A methionine sits on one strand of our target, flanked by a glutamate and an alanine, its flexible, greasy side chain the sort a binder might nestle against. The target is methionine--tRNA ligase from Candidatus Roizmanbacteria, or possibly one domain of it, and the binder is a helical minibinder of 87 residues. Every structure and effect here is a model's prediction, plausible but never measured.

The target sequence: MDKNTIGFKDFEKLDLRIGEVKDATPVEGSRKLMMLTVDFGTYREPATILAGILEIYNKEDVVGKKFIFVANLEPKEMAGALSNGMMLAADVENEPFLLEVPQKLANGSQVC

The starting binder: SVEELAEAARELAEEARELGFEELEAATRELLRALEAGDRAGQRRWFRQVQDILDDIWMSSIFKRGKAYDGDFSPYRILFDYIKANQ

Backbone model:
């Protein structure tokens, strides 16, 4: 089933921001989840965000790099770890591919 | 101990049943049988399935609008620590 068409007001609900991964560790008890510490500059406090990238990516693939995040998701918990956002990635045949953004972009910059 | 591990597997399976996660319950009961039989290869195989199912449940509840798992993770953690220590 295709997703329904939305109006711009629905899109505006998303808070999309540039974030820099400052640390990345596997979530204990999971084979898929990596726990990211994400810096959004002065926009907000650093956030812990879980990403299902562990089967393909390691810490060195993400730390120090910048990506696009949804910054306003409800917190969710899995295995004692709490996620306060979502990293955007391309889903190709059920495998995530990371969408790294330029280093010159300021942390916390709005994406639209 | 084996008795503690079997009890943890029973608790996890029962919680999964109560919360309506049939695949999780089934895989966990297979893990229980492998624990009771002393089948180490079976223990590793079925625990891997339990892990995969839990990861899928979590990913679905956040990213694909699946039902959230809000049960007690203590039994899972006991099993995880045992399997990890014996790899």
């Amino acid at each position: 089933m295709d997703k329904n068409t939305i109006g711009f007001k629905d899109f505006e609900k998303l808070d999309l921001r540039i974030g820099e991964v400052k640390d990345a560790t596997p979530v204990e008890g999971s084979r898929k989840l990596m726990m990211l510490t994400v810096d959004f500059g002065t926009y907000r406090e650093p956030a812990t965000i879980l990403a299902g990238i562990l089967e393909i990516y390691n810490k060195e693939d993400v730390v120090g790099k910048k990506f696009i995040f949804v910054a306003n998701l409800e917190p969710k918990e899995m295995a004692g770890a709490l996620s306060n956002g979502m990293m955007l990635a391309a889903d190709v045949e059920n495998e995530p591919f990371l969408l790294e953004v330029p280093q010159k972009l300021a942390n916390g910059s709005q994406v639209c | 101990s084996v008795e503690e591990l079997a009890e943890a597997a029973r608790e996890l399976a029962e919680e999964a049943r109560e919360l309506g996660f049939e695949e999780l319950e089934a895989a966990t009961r297979e893990l229980l049988r492998a624990l009771e039989a002393g089948d180490r290869a079976g223990q590793r195989r079925w625990f891997r399935q339990v892990q995969d199912i839990l990861d899928d449940i979590w990913m679905s509840s956040i990213f694909k609008r699946g039902k959230a798992y809000d049960g007690d993770f203590s039994p899972y953690r006991i099993l995880f620590d045992y399997i990890k220590a014996n790899q």

Each trial mutates the best binder so far, the working design, and is compared with it. At the outset, the model cannot place the binder on the target with confidence.

Does changing aspartate 55 to proline and phenylalanine 73 to methionine hurt or help binding? It is predicted to hurt. Neither version docks convincingly, so contacts offer no explanation, though proline tends to disrupt helices and position 55 lies within the binder's third.

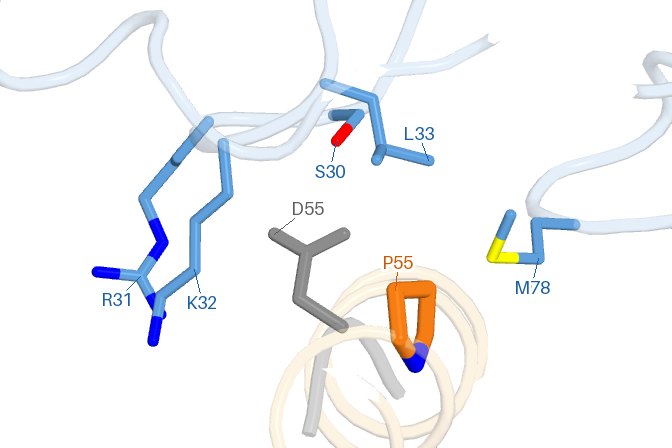
Aspartate 55 to proline near the target's Ser30, Arg31 and Lys32, with the old side chain gray, the new one orange and target residues blue. Each close-up shows one of several predicted models, with close polar atoms joined by dashes; the description keeps to bonds found in a majority of the models.

Do aspartate 52 to glutamate, tryptophan 58 to tyrosine and phenylalanine 80 to glutamine favour or disfavour binding? In the model, they disfavour it. The latter two shed hydrophobic surface from the third and fourth helices, but with no reliable pose the cause stays unclear.

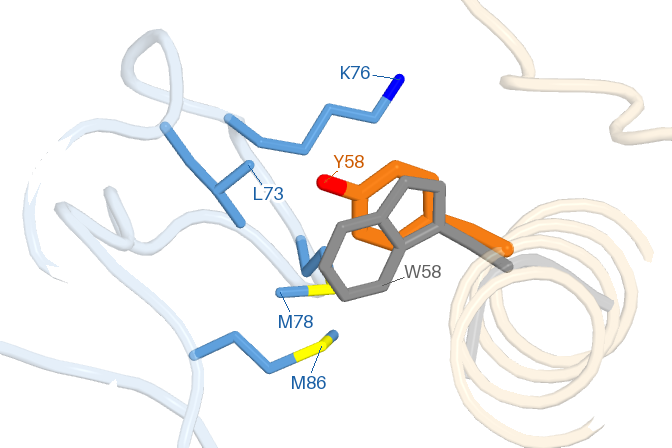
Tryptophan 58 to tyrosine, overlaid near the target's Leu73, Lys76, Met78 and Met86.

Could leucine 54 to alanine and aspartate 55 to leucine weaken the interaction? Yes, a weaker one is predicted. The pair moves a greasy side chain one step along the third helix and removes a charge, and the binder still finds no settled position.

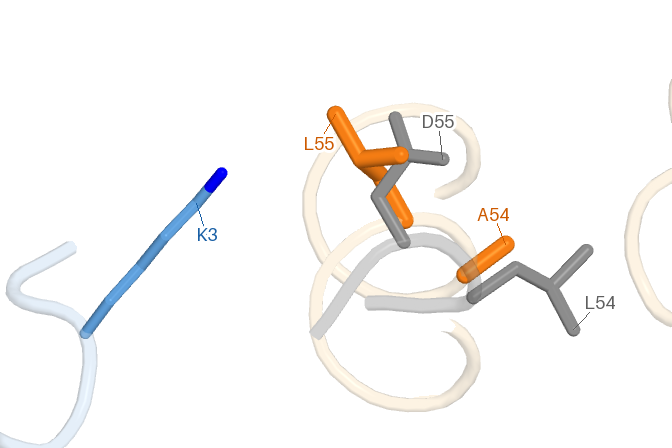
Leucine 54 to alanine and aspartate 55 to leucine, overlaid with the target's Lys3.

Are isoleucine 57 to threonine and phenylalanine 73 to asparagine worth making? Probably not, as binding is predicted to fall. Both trade hydrophobic helix residues for smaller polar ones. Again there are no trustworthy contacts to read, and the starting binder stays.

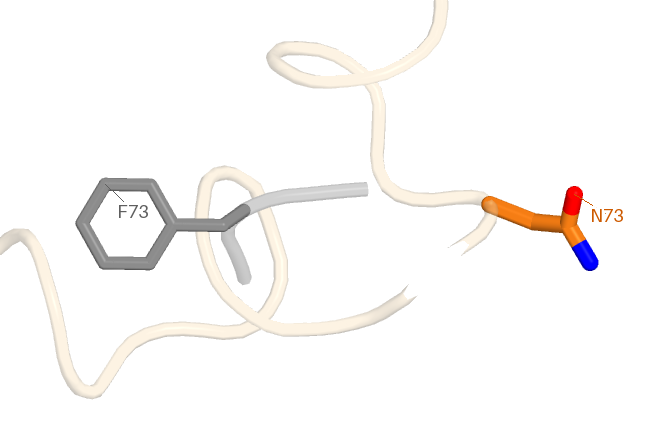
Phenylalanine 73 to asparagine, with no target residue near enough to draw.

What do isoleucine 62 to glutamate, arginine 77 to valine and phenylalanine 80 to leucine do to complex formation? It is predicted to be strongly favoured, and this becomes the working design. A confident pose appears. From the third helix, Glu62 rests against the target's Met86; from the fourth, Val77 grazes Ala79 and Leu80 lies against Glu28 and Gly29 in a target loop.

All three mutations make the binder more negative or less bulky, which may help it settle beside the target's lysines and arginine. None can take the credit alone.

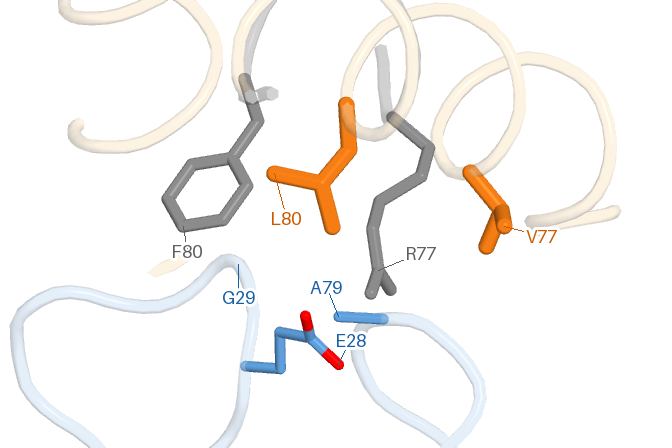
Phenylalanine 80 to leucine and arginine 77 to valine beside the target's Glu28, Gly29 and Ala79.

Would aspartate 52 to glycine and glutamate 62 to proline help binding or hurt it? They are predicted to hurt badly. The binder's Asp52 had a salt bridge with the target's Arg31, and Glu62 lay against Met86. Glycine and proline both suit helices poorly, which may be another reason the pose no longer holds.

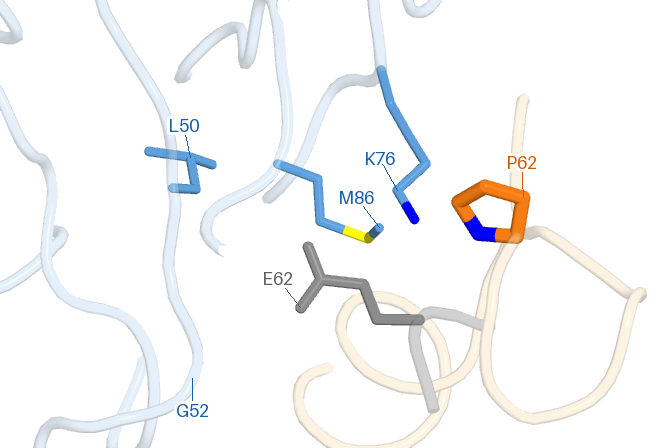
Glutamate 62 to proline, overlaid near the target's Leu50, Gly52, Lys76 and Met86.

Is binding favoured by aspartate 55 to phenylalanine, glutamate 62 to alanine, phenylalanine 73 to valine and valine 77 to alanine? No, the prediction is heavily against it, and the docking becomes uncertain. In the working design, Asp55 hydrogen bonds to the target's Ser30 and the backbone of Arg31 and Lys32, something phenylalanine's ring cannot do. The other mutations shrink side chains, notably Phe73, which covers the target's Glu77, Met78 and Ala79.

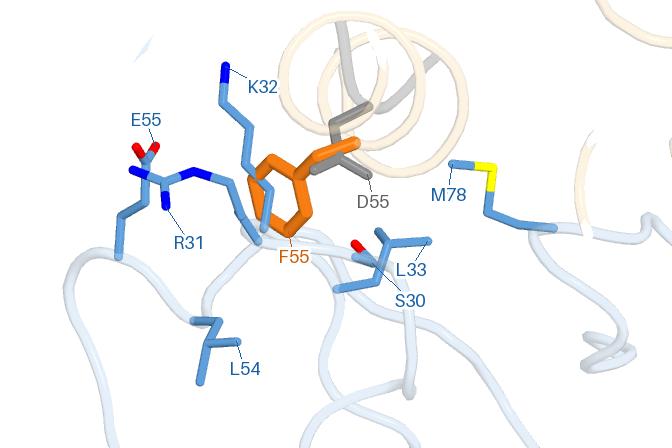
Aspartate 55 to phenylalanine, overlaid near the target's Ser30, Arg31 and Lys32.

Might glutamate 62 to tyrosine, phenylalanine 73 to tyrosine and tyrosine 76 to isoleucine weaken the interaction? Yes, the model expects a large loss and offers no dependable pose. The binder's Tyr76 touched the target's Ala79 and hydrogen bonded to the backbone of Gly29, and isoleucine has no hydroxyl to offer. The new tyrosines may also fit poorly, but the three effects cannot be separated.

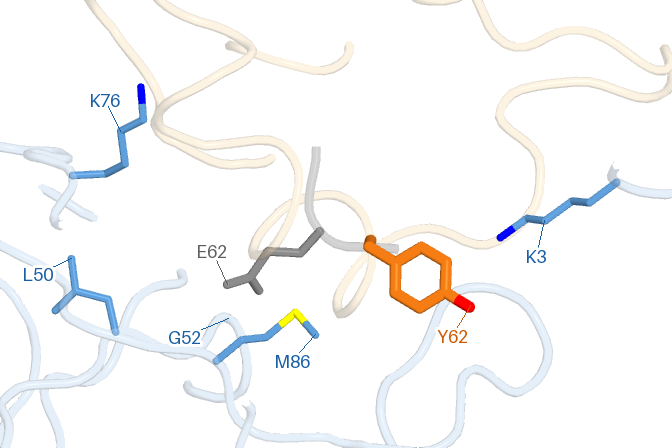
Glutamate 62 to tyrosine near the target's Leu50, Gly52, Lys76 and Met86.

Is it worth changing aspartate 55 to alanine and arginine 65 to lysine? Probably not, since predicted binding drops. The binder stays docked, with Ala55 against the target's Lys32 and Leu33, but the aspartate's hydrogen bonds are gone, as is the one from the binder's Tyr76 to Gly29. New packing by the binder's Asp52 and Met59 does not seem to compensate.

Neither residue at loop position 65 holds on to the target here, so position 55 is the likelier cause. A small carboxylate is a natural partner for a loop's backbone NH groups.

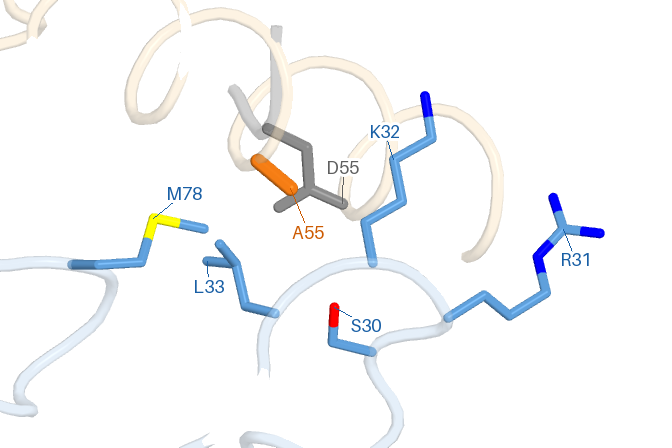
Aspartate 55 to alanine beside the target's Ser30, Arg31, Lys32 and Leu33.

How does complex formation respond to phenylalanine 63 to arginine and phenylalanine 73 to tryptophan? It is predicted to be favoured, and both mutations are kept. The binder's Phe63 merely leaned on the target's Asp91, whereas Arg63 forms a salt bridge with it and hydrogen bonds to the backbone of Asn94. Trp73 covers the same stretch as phenylalanine did. Matching the target's charge is a plausible source of the gain, though the pair is tested together.

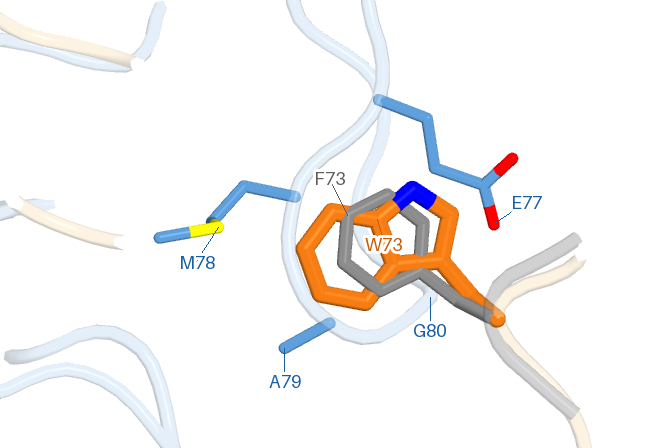
Phenylalanine 73 to tryptophan against the target's Glu77, Met78, Ala79 and Gly80.

Do glutamine 51 to methionine, serine 61 to histidine and alanine 68 to glycine hurt or help? They hurt predicted binding severely, leaving the binder without a clear placement. Its Gln51 had hydrogen bonded to the backbone of the target's Gly29, and Ser61 to Lys76, which Ala68 brushed from a loop. Losing polar contacts while loosening that loop may be too much at once.

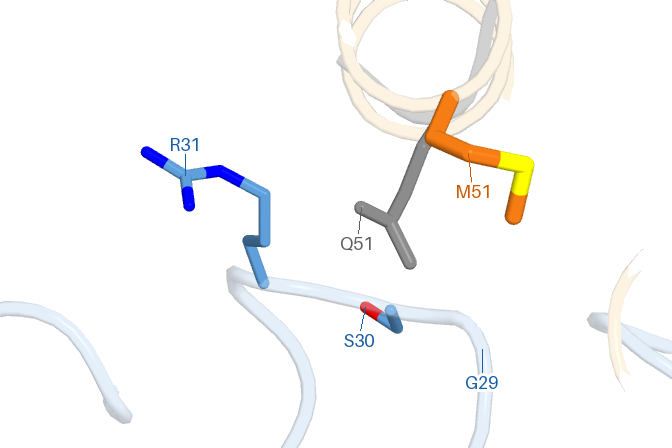
Glutamine 51 to methionine, overlaid near the target's Gly29, Ser30 and Arg31.

Do leucine 54 to isoleucine, aspartate 55 to glutamate, glutamate 62 to tyrosine and arginine 63 to alanine favour binding? They are predicted to disfavour it strongly, and no firm pose remains. The binder's Leu54 and Glu62 made only light contact, but Ala63 cannot pair with the target's Asp91. Glu55 keeps its charge yet may be too long for the target's Ser30 loop.

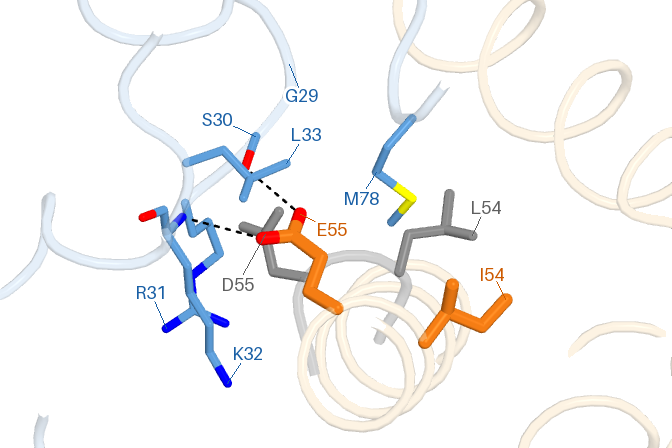
Aspartate 55 to glutamate and leucine 54 to isoleucine near the target's Ser30, Arg31, Lys32 and Met78.

Could leucine 31 to phenylalanine, serine 61 to tyrosine, tryptophan 73 to phenylalanine and leucine 80 to arginine weaken the interaction? That is unlikely; the model expects them to strengthen it, and all four carry forward. The binder's Arg80 adds a salt bridge to the target's Glu28, which leucine could only touch. Tyr61 packs along the target's Lys76 in place of serine's hydrogen bond, Phe73 keeps the same neighbours, and position 31, in the second helix, stays off the interface.

Elsewhere, the binder's Arg48 replaces Gln51 and Tyr76 in bonding to the backbone of Gly29, and Glu62 reaches that of Gly52. The gain may well be shared.

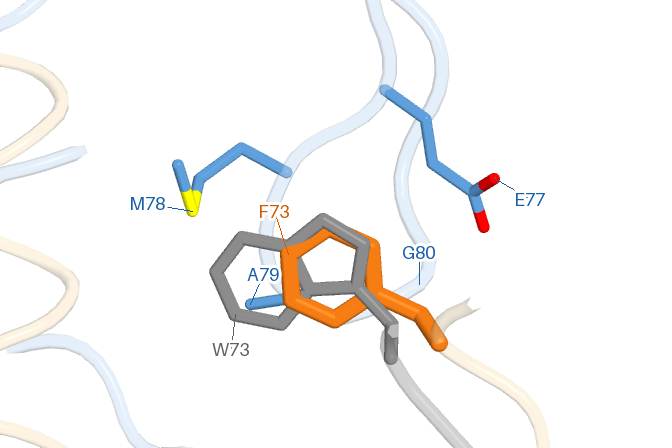
Tryptophan 73 to phenylalanine against the target's Glu77, Met78, Ala79 and Gly80.

Are glutamine 51 to tyrosine and aspartate 70 to glutamate worthwhile? Probably not: predicted binding falls steeply and the pose turns unreliable. The binder's Gln51 sat against the target's Gly29, where a ring may not fit. Asp70, in a binder loop, had a salt bridge with the target's Lys76 that a longer side chain could misalign.

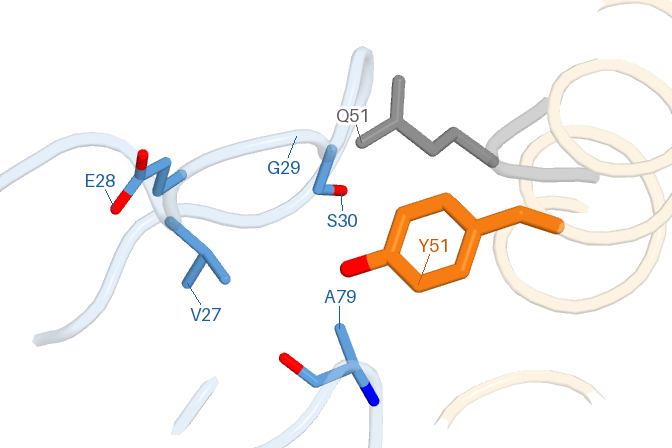
Glutamine 51 to tyrosine near the target's Glu28, Gly29 and Ser30.

What happens to complex formation with tyrosine 61 to serine and glutamate 62 to aspartate? It is predicted to be strongly disfavoured. Ser61 loses tyrosine's contact with the target's Lys76, and Asp62 only skims Met86, without glutamate's bond to the Gly52 backbone. The binder's Leu54 and Ile57 also leave Met78. Serine served in earlier working designs, which casts suspicion on the shorter acid without proving it responsible.

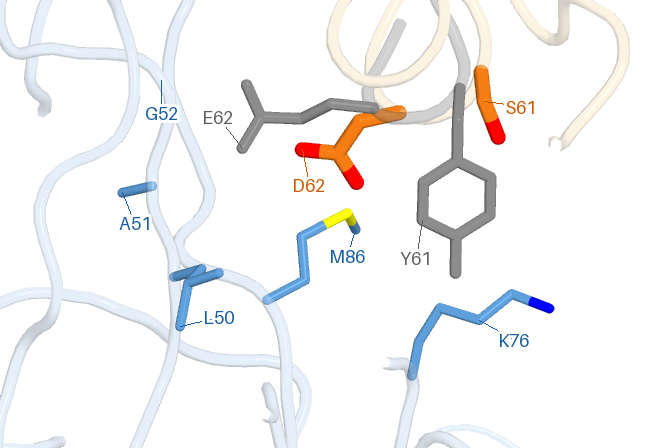
Glutamate 62 to aspartate and tyrosine 61 to serine near the target's Gly52, Lys76 and Met86.

Will glutamate 62 to proline and phenylalanine 73 to serine help or hurt? The model says they hurt a great deal, and it can no longer place the binder. Proline gives up the bond to the target's Gly52 and probably strains the helix, while serine is too small to cover the target's Glu77 to Ala79.

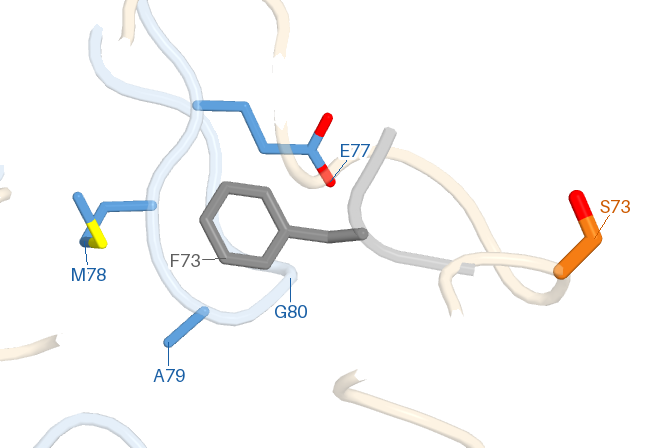
Phenylalanine 73 to serine, overlaid near the target's Glu77, Met78 and Ala79.

Do arginine 65 to histidine and phenylalanine 73 to arginine favour or disfavour binding? They sharply disfavour it in the prediction, and the docking is again in doubt. By now the binder's Arg65 has a salt bridge with the target's Asp91, which a shorter, mostly neutral histidine is unlikely to keep. Arg73 offers length and charge where a hydrophobic ring lay against the target's Met78.

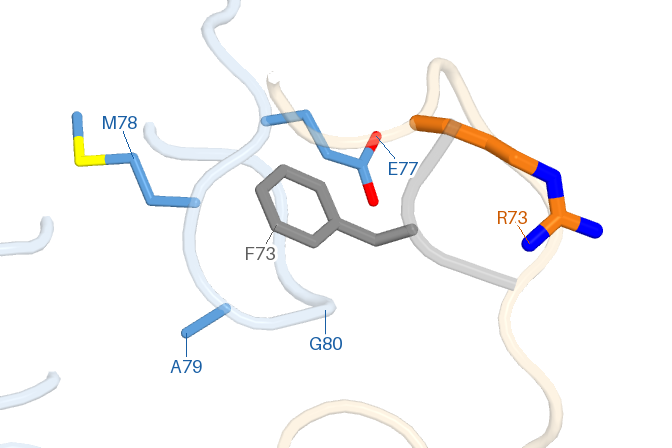
Phenylalanine 73 to arginine near the target's Glu77, Met78 and Ala79.

Could phenylalanine 73 to tryptophan and valine 77 to leucine weaken the interaction? Probably not; a stronger one is predicted, and both join the working design. Trp73 keeps the packing and adds a hydrogen bond to the backbone of the target's Glu77, presumably through its ring NH. Leu77 rests on the target's Gly80, which valine scarcely reached. The binder's Arg80 also bonds to the backbone of Ala79, and the additions seem to outweigh lost packing by the binder's Leu54, Ile57 and Ala68.

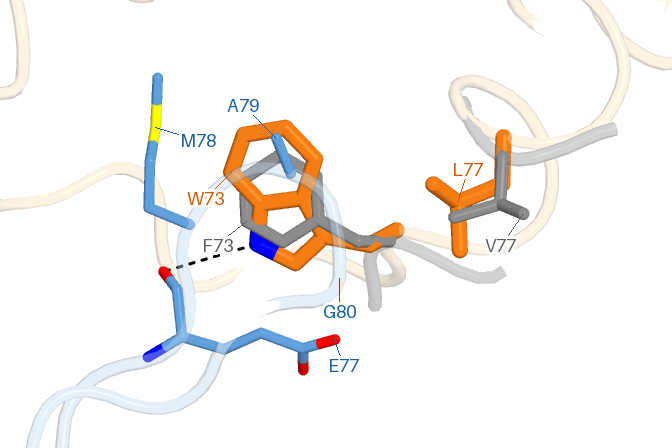
Phenylalanine 73 to tryptophan beside the target's Glu77, Met78, Ala79 and Gly80.

Is it worth changing tryptophan 73 to phenylalanine and arginine 80 to phenylalanine? Probably not, given a large predicted fall in binding. The pose shifts, and Phe73 slides to the target's Ala79 and Gly80, losing Glu77 and Met78. Phe80 touches the target's Glu28 and Gly29 but cannot bond to the Ala79 backbone, and the binder's Trp58 leaves Leu50. Since earlier working designs tolerated Phe73, losing the arginine may matter more, although neither mutation is tested alone.

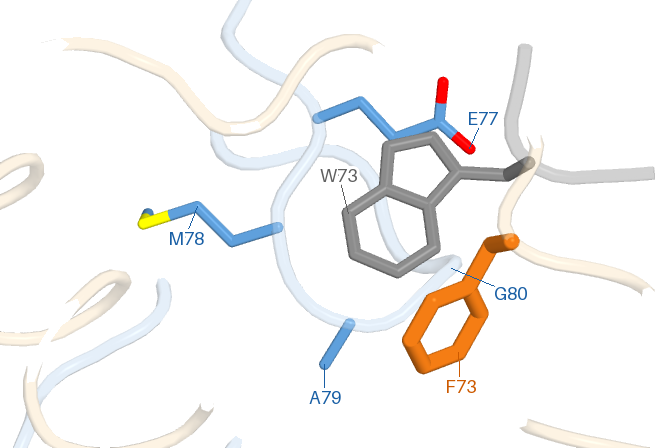
Tryptophan 73 to phenylalanine near the target's Glu77, Met78, Ala79 and Gly80.

The best design overall is the one that gained Trp73 and Leu77 together. It also carries Phe31, Tyr61, Glu62, Arg63 and Arg80, and is predicted to bind far better than the start, with a confident interface.

Its sequence: SVEELAEAARELAEEARELGFEELEAATREFLRALEAGDRAGQRRWFRQVQDILDDIWMSYERKRGKAYDGDWSPYLILRDYIKANQ

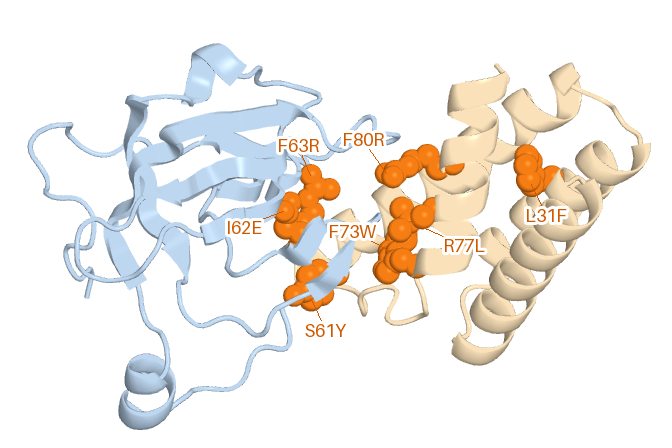
The final complex, with the target pale blue, the binder pale orange and side chains that differ from the start as orange spheres.

So what does this target want? The predictions favour a hydrophobic centre ringed by matched charges and hydrogen bonds. At the centre, the binder's Trp58 lies against the target's Leu33, Leu50 and Met78, and position 73 covers Glu77 to Ala79, with phenylalanine serving and tryptophan able to add a backbone bond. Nearby, the binder's Tyr61, Tyr76 and Leu77 supply further packing.

The target's positive residues are best met with acids: Asp52 for Arg31, Asp56 for Lys32 and Asp70 for Lys76. Length appears to matter too, with a short aspartate at binder position 55 for the Ser30 loop and a longer glutamate at 62 to reach Gly52. The target's acidic edges suit basic side chains, with the binder's Arg63 and Arg65 around Asp91 and Asn94, and Arg80 and Lys84 at Glu28.

The predictions discourage prolines in the third helix, replacing Asp55 or Glu62, and small or polar side chains at position 73. Every trial changes several residues, so these preferences are inferences from combinations.